# Editing a nanobody against a Methanotrichaceae DGC domain protein

The nanobody covers a compact surface on a DGC domain protein from Methanotrichaceae: one face of a helix, together with neighbouring loop residues and a leucine from a strand. The patch combines nonpolar side chains with a serine and both acidic and basic groups.

Target sequence: MLEKEDERKEEGCLCATGDLLFLACAGGSNVGQISNQAAVELAKEGRGKFFCLAGIGAHIDAMILSAKERKLVAIDGCPVQCAKKILDHAGLPAALAVVVTDLGIEKSPRLEVEAADCERVAERIKEGLRG

Starting nanobody: QLQLQESGPGLVKPSETLSLTCTVSGGSVLNVFYYWSWIRQPPGKGLEWIGHINYQGNTEYNPSLKNRVTISVDTSKNQFSLKLSSVTAADTAVYYCAREDKDTGEIVSRGQGTLVTVSS

Predicted starting complex, target first:
Amino acid sequence: MLEKEDERKEEGCLCATGDLLFLACAGGSNVGQISNQAAVELAKEGRGKFFCLAGIGAHIDAMILSAKERKLVAIDGCPVQCAKKILDHAGLPAALAVVVTDLGIEKSPRLEVEAADCERVAERIKEGLRG
Amino acid sequence: QLQLQESGPGLVKPSETLSLTCTVSGGSVLNVFYYWSWIRQPPGKGLEWIGHINYQGNTEYNPSLKNRVTISVDTSKNQFSLKLSSVTAADTAVYYCAREDKDTGEIVSRGQGTLVTVSS
Repeated sequence: MLEKEDERKEEGCLCATGDLLFLACAGGSNVGQISNQAAVELAKEGRGKFFCLAGIGAHIDAMILSAKERKLVAIDGCPVQCAKKILDHAGLPAALAVVVTDLGIEKSPRLEVEAADCERVAERIKEGLRG
Repeated sequence: QLQLQESGPGLVKPSETLSLTCTVSGGSVLNVFYYWSWIRQPPGKGLEWIGHINYQGNTEYNPSLKNRVTISVDTSKNQFSLKLSSVTAADTAVYYCAREDKDTGEIVSRGQGTLVTVSS
């Protein structure tokens, strides 16, 4: 009898779409810009939506209410963790918080963004969402 | 779990205004990711989009109905409403309220529907 039917259902590709919001610090350094670009690339891949951290920080009620219904990924360039702190201040705990410098990417005041660094951050986020 | 429930009179006289309210529970009409939509299905016909409203009160209406349609939102009651003026027998339909994904345009949730009959 049978079969293949107890195979892994194709759960992984659809469950990630639209359930996640990426909120990046987008600070004035390479690692801040890397945080933003990694979030953009994840959204482009269909992993979730890039969401407006500034709207949360400004306490726009509709944006805070909308974010409460989603899983939040805070992406910060450095240990100051502005994105995570903005979310905490609004009562919106992040399901995952990532700091770019924790991956061994050195902070500099230059705004150059290396694609390989963005890929490392995106992979760290994907790993953290797998649980 | 999000629930959408239509309410209002099931019988409306010709030339009068059809008025329906959708009560949203398990979610908020303030949600920035969605439009709040009205659609209808006349007997034996396909679904017809009537229009939608967003959390800021901005509306878009089906051009064929636009002169007779008003959609409004009441954030304090977590409701949105439809008024369709000057109804005729052609407006007899099952009316649904729905949550429409802002980015894709898909109807991602809708109510069970309520039949509105236009008759003397």

Residues are numbered sequentially along each chain, not by an antibody scheme. Every structure here, and every gain, loss or lack of change in binding, is a computed estimate rather than a measurement.

In the starting design, CDR1 supplies most of the interface. Binder Leu30 rests against target Ala62 and Leu65, Asn31 and Val32 lie beside target Ser66, and Phe33 nestles among target Leu21, Lys49, Phe51, Ser66 and Arg70. Tyr55 in CDR2 meets target Ala62, and Asp103 in CDR3 pairs with target Lys49. This design is the first running best, and each mutant is made from and compared with the running best of the moment.

## G27Y + V32T

In CDR1, Gly27 grazes target Glu69, while Val32 lies against target Phe51, Ala62 and Met63 and makes a backbone hydrogen bond to Ser66. The pair is predicted to impair binding and is dropped. The mutant cannot be placed reliably on the target. Threonine may bring a hydroxyl into nonpolar surroundings, or the loop may need glycine's flexibility, but the two effects cannot be separated.

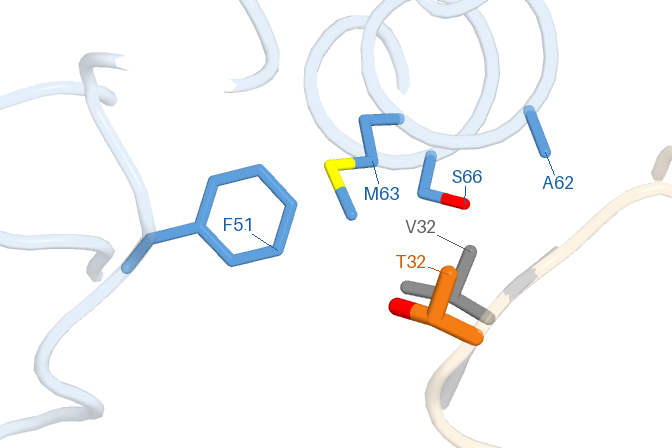
V32T beside target Phe51, Ala62, Met63 and Ser66, with the old side chain in gray, the new one in orange and target residues in blue. Each close-up shows one of several predicted models, with close polar atoms joined by dashes; the description keeps to bonds found in a majority of the models.

## E106R

Glu106 in CDR3 has no steady contact with the target. Reversing its charge leaves predicted binding about the same, so the starting design stays. The pose shifts, Arg106 reaches target Arg8, and binder Tyr34 loses its hydrogen bond to target Arg70. The gain and the loss may offset each other.

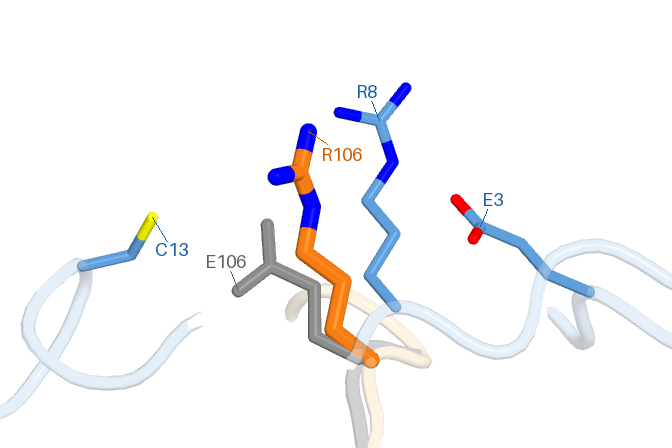
E106R with target Glu3, Arg8 and Cys13.

## Y34F

Binder Tyr34 hydrogen-bonds to target Arg70, and phenylalanine keeps its ring without the hydroxyl. The predicted effect is neutral, and the edit is not kept. In a shifted pose, Phe34 only brushes Arg70, which suggests that this hydrogen bond is dispensable on its own.

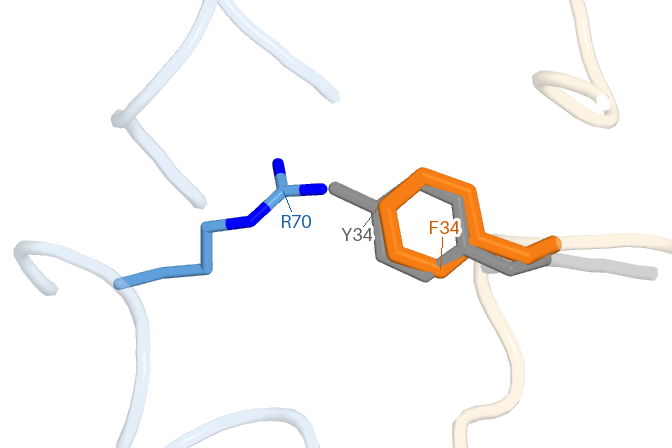
Y34F next to target Arg70.

## D103Y

Binder Asp103 forms a salt bridge with target Lys49. Tyrosine here is predicted to make little difference, so aspartate stays. Tyr103 leans against the lysine, while binder Asn31 loses its packing with target Ser66 and binder Tyr34 its bond to Arg70. Contact between the ring and lysine's long hydrocarbon stem may make up for the missing charge pair.

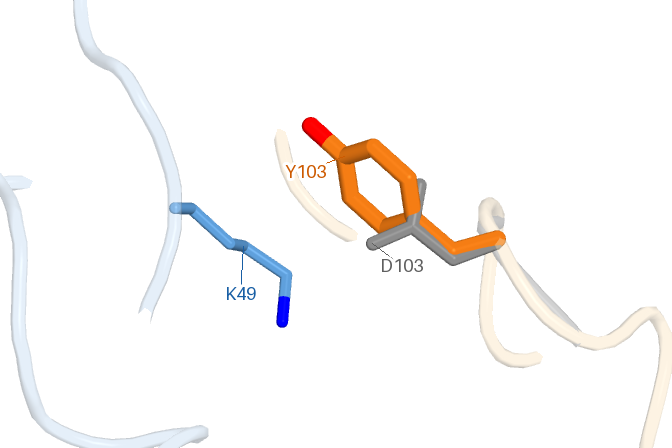
D103Y next to target Lys49.

## Y34F + D103L

This mutant removes both the Tyr34 hydroxyl that bonds to target Arg70 and the Asp103 charge that pairs with target Lys49. The predicted effect is negative, and neither edit is carried forward. No dependable pose emerges. Since each position tolerates a single edit, the binder may need at least one of these polar side chains. Leucine is not tested alone, however, and could itself be the problem.

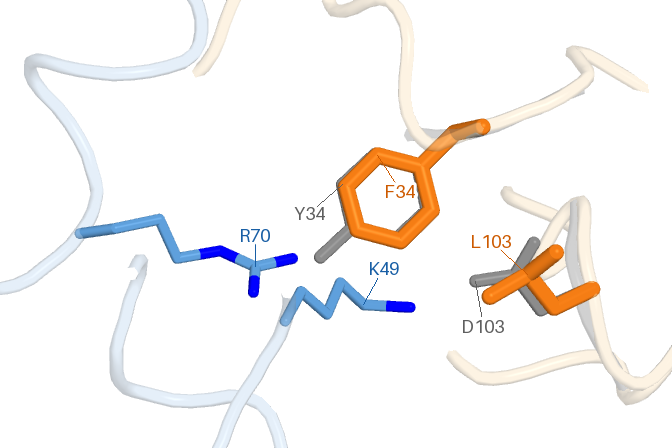
Y34F and D103L with target Lys49 and Arg70.

## V32L + E100D

Binder Val32, which contacts target Phe51, Ala62 and Met63, gains a carbon, while Glu100 in CDR3, which has no steady target partner, loses one. Together the edits are predicted to improve binding, and this mutant becomes the running best.

Leu32 fits against target Phe51, Met63 and Ser66 and retains the backbone bond to Ser66. The pose shifts and brings in other residues: binder Ser28 meets target Leu65 and makes a backbone hydrogen bond to Glu69, and binder Arg99 forms a salt bridge with that same glutamate. The longer leucine plausibly reseats CDR1 along the helix, although this comparison cannot divide the credit between the edits.

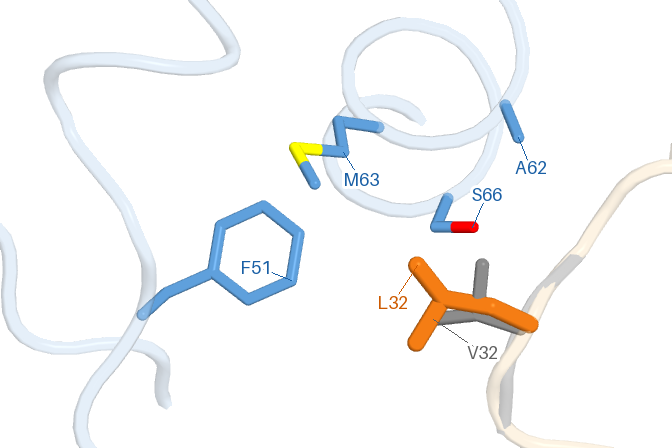
V32L among target Phe51, Ala62, Met63 and Ser66.

## Y34Q

In the new running best, binder Tyr34 makes only glancing contact with target Glu69 and Arg70. Glutamine is predicted to impair binding, and tyrosine stays. The mutant's placement is uncertain. Given the earlier tolerance of phenylalanine alone, the aromatic ring may matter more than hydrogen bonding, perhaps because it supports the shape of CDR1.

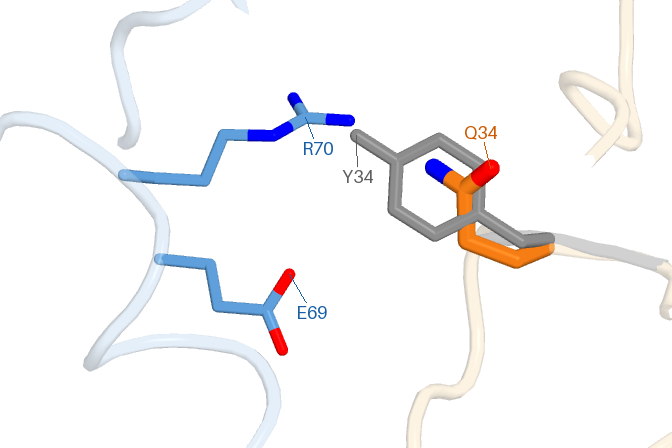
Y34Q with target Glu69 and Arg70.

## E106R in the V32L + E100D background

Binder Glu106 now lies against target Lys4, near the N-terminus. With arginine in its place, predicted binding is essentially unchanged, and the edit is set aside. The pose moves and Arg106 forms a salt bridge with target Glu5. This stretch of the target carries both charges, which may explain why neither is preferred.

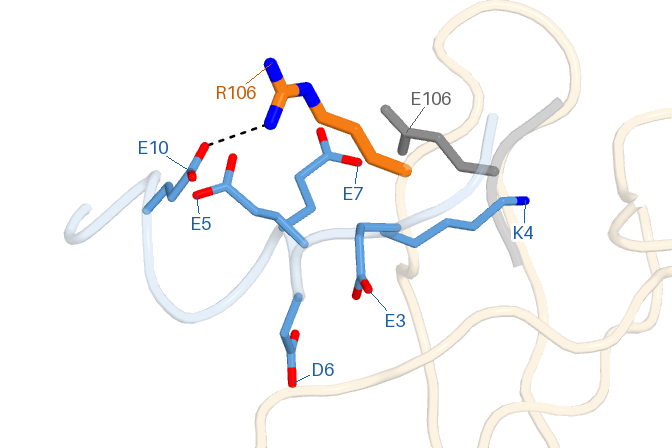
E106R with target Glu3, Lys4, Glu5, Asp6, Glu7 and Glu10.

## W36S

Trp36, toward the end of CDR1, makes no lasting contact with the target. Replacing it with the much smaller serine is predicted to improve binding greatly, and the edit joins V32L and E100D in the running best.

Ser36 has no steady target contact either, but binder Leu30 gains contact with target Asp61 and Ala62. The effect therefore seems indirect: removing a bulky ring may let CDR1 settle more closely against the helix. The contacts alone do not explain the size of the gain.

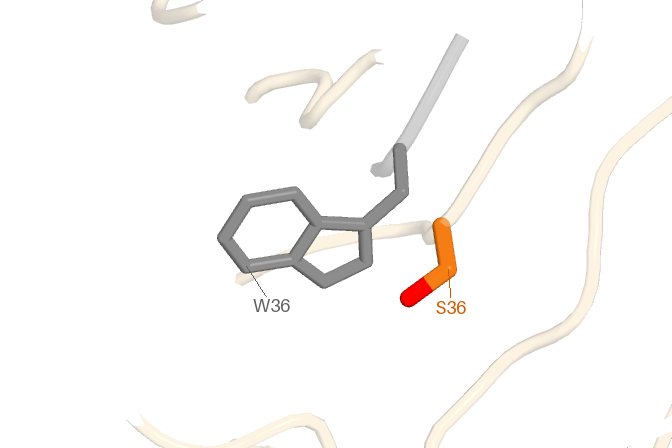
W36S, with no target residue close enough to be drawn.

## N31W + D103I

Binder Asn31 hydrogen-bonds to target Ser66 and Glu69, and binder Asp103 pairs with target Lys49. Making both hydrophobic has a strongly negative predicted effect, so the running best stands. The mutant has no trustworthy pose. Tryptophan probably fits poorly where a small amide sits close to the helix, though isoleucine also gives up a salt bridge and may share the blame.

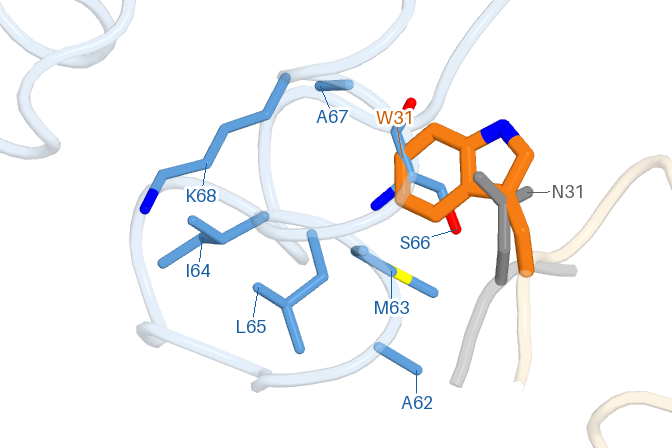
N31W beside the target stretch from Ala62 to Lys68.

## L32I + D100E

Binder Leu32, in contact with target Phe51, Met63 and Ser66, becomes its isomer, while Asp100, with no steady target contact, returns to glutamate. Predicted binding holds about level, and the edits are not adopted. In a shifted pose, Ile32 contacts target Phe51 and Ala62 and keeps the backbone bond to Ser66, while binder Leu30 leaves target Asp61. The nonpolar patch appears to accept either branching pattern.

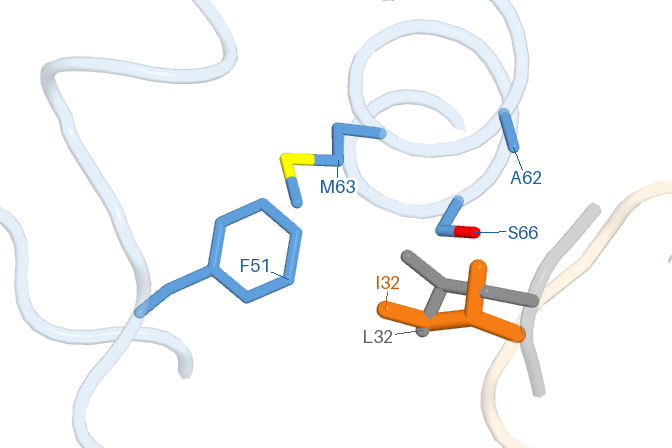
L32I among target Phe51, Ala62, Met63 and Ser66.

## G27L + N31E

Binder Gly27 sits at the fringe of target Glu69, and binder Asn31 bonds to both Glu69 and Ser66. These edits are predicted to impair binding severely and are discarded. The binding geometry is too uncertain to read. Glutamate cannot donate hydrogen bonds as the amide does and would face the like charge of Glu69, which offers one explanation. Losing glycine is another, since the earlier mutant containing G27Y also fares poorly.

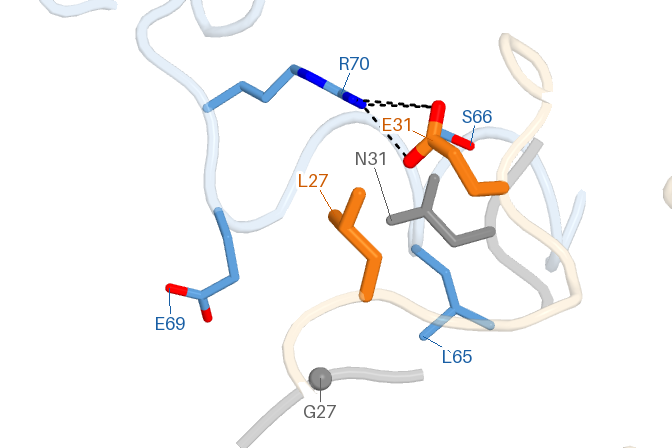
G27L and N31E with target Leu65, Ser66, Glu69 and Arg70.

## L32I

Binder Leu32, against target Phe51, Met63 and Ser66, now changes to isoleucine with Asp100 left in place. The predicted effect is negligible, and leucine stays. The pose shifts as before: Ile32 meets target Phe51 and Ala62, the backbone bond to Ser66 persists, and binder Leu30 loses target Asp61. The match with L32I + D100E suggests that the choice of acid at binder position 100 matters little.

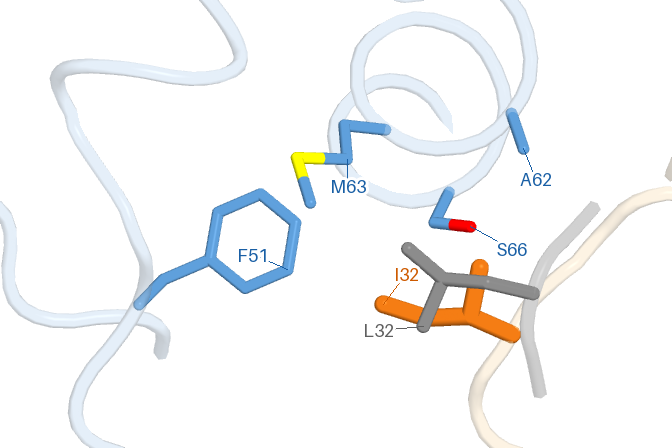
L32I with target Phe51, Ala62, Met63 and Ser66.

## L32V + S36W

Binder Leu32 contacts target Phe51, Met63 and Ser66, whereas Ser36 has no steady partner. Reverting both leaves E100D as the only difference from the start. The predicted effect is large and negative, and the running best is retained.

Val32 returns to target Phe51, Ala62 and Met63, keeping its backbone bond to Ser66. As the pose shifts, binder Ser28 loses target Leu65, Leu30 loses target Asp61, and Arg99 loses its salt bridge to target Glu69. Asp100 alone apparently cannot sustain the broader interface, which points to the CDR1 edits as its source.

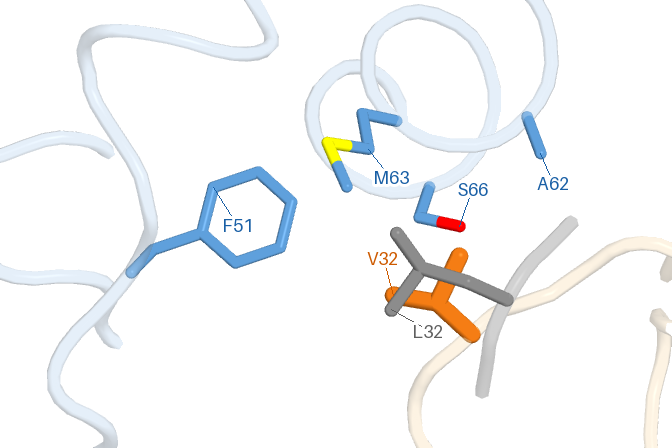
L32V among target Phe51, Ala62, Met63 and Ser66.

## R99K

Arg99 in CDR3 forms a salt bridge with target Glu69, and lysine carries the same charge. The swap is predicted to impair binding sharply, so arginine stays. No reliable pose is found. Charge alone seems insufficient: arginine's longer reach and flat guanidinium group may be needed to engage the carboxylate or to organize the binder's own loops.

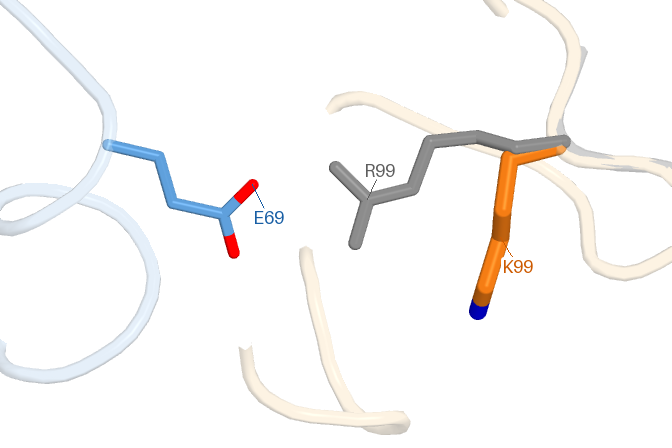
R99K next to target Glu69.

## N31H

Binder Asn31, hydrogen-bonded to target Ser66 and Glu69, becomes histidine, which is also polar but larger. The predicted effect is strongly negative, and asparagine is retained. His31 merely skims Ser66, and the hydrogen bonds are gone. The ring probably cannot reproduce the amide's geometry. This single edit also supports the idea that losing Asn31 contributes to the setbacks of the mutants containing N31W and N31E.

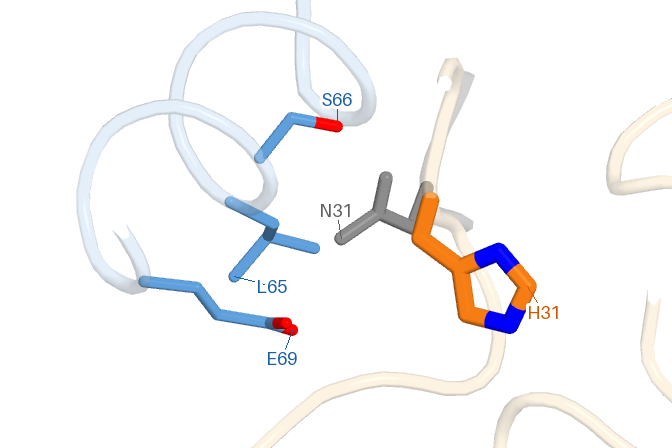
N31H with target Leu65, Ser66 and Glu69.

## V32L + W36S + E100D

The best design overall carries these three edits. It is predicted to bind far better than the starting nanobody, and its modelled interface is moderately confident.

Final nanobody: QLQLQESGPGLVKPSETLSLTCTVSGGSVLNLFYYSSWIRQPPGKGLEWIGHINYQGNTEYNPSLKNRVTISVDTSKNQFSLKLSSVTAADTAVYYCARDDKDTGEIVSRGQGTLVTVSS

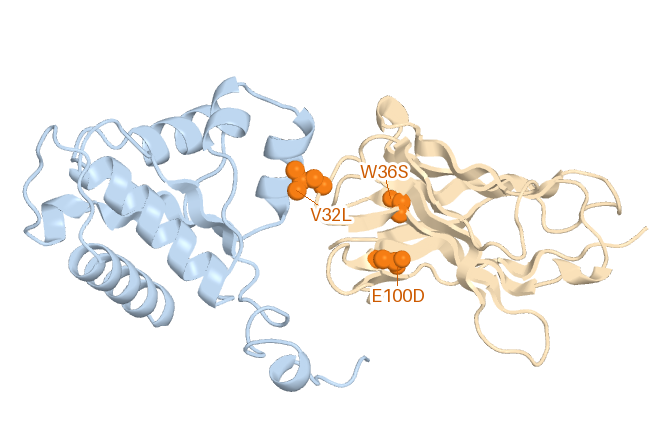
The whole final complex, with the target in pale blue, the binder in pale orange and the side chains changed by V32L, W36S and E100D as orange spheres.

## What this target wants from a binder

The predictions favor a CDR1 that lays nonpolar side chains along the target helix and the patch beside it. Binder Leu30 covers target Asp61, Ala62 and Leu65, leucine or isoleucine at position 32 meets target Phe51, and Phe33 reaches toward target Leu21. Binder Ser28 and Tyr55 add contacts along the helix. Of these positions, only 32 is tested by edits. Serine is strongly favored over tryptophan at binder position 36, despite having no steady target contact.

The most demanding polar site appears to be target Ser66 and Glu69. Here the predictions favor asparagine at binder position 31 and arginine at 99, alongside backbone hydrogen bonds from positions 28 and 32. Even histidine at 31 or lysine at 99 carries a large predicted cost.

There is more latitude elsewhere on the binder: either tyrosine or phenylalanine at 34, either acid at 100, aspartate or tyrosine at 103, and either charge at 106. The predictions argue against glutamine at 34 and against combining Y34F with D103L. Bulky replacements for Gly27 also warrant caution, although they appear only in combination with other edits.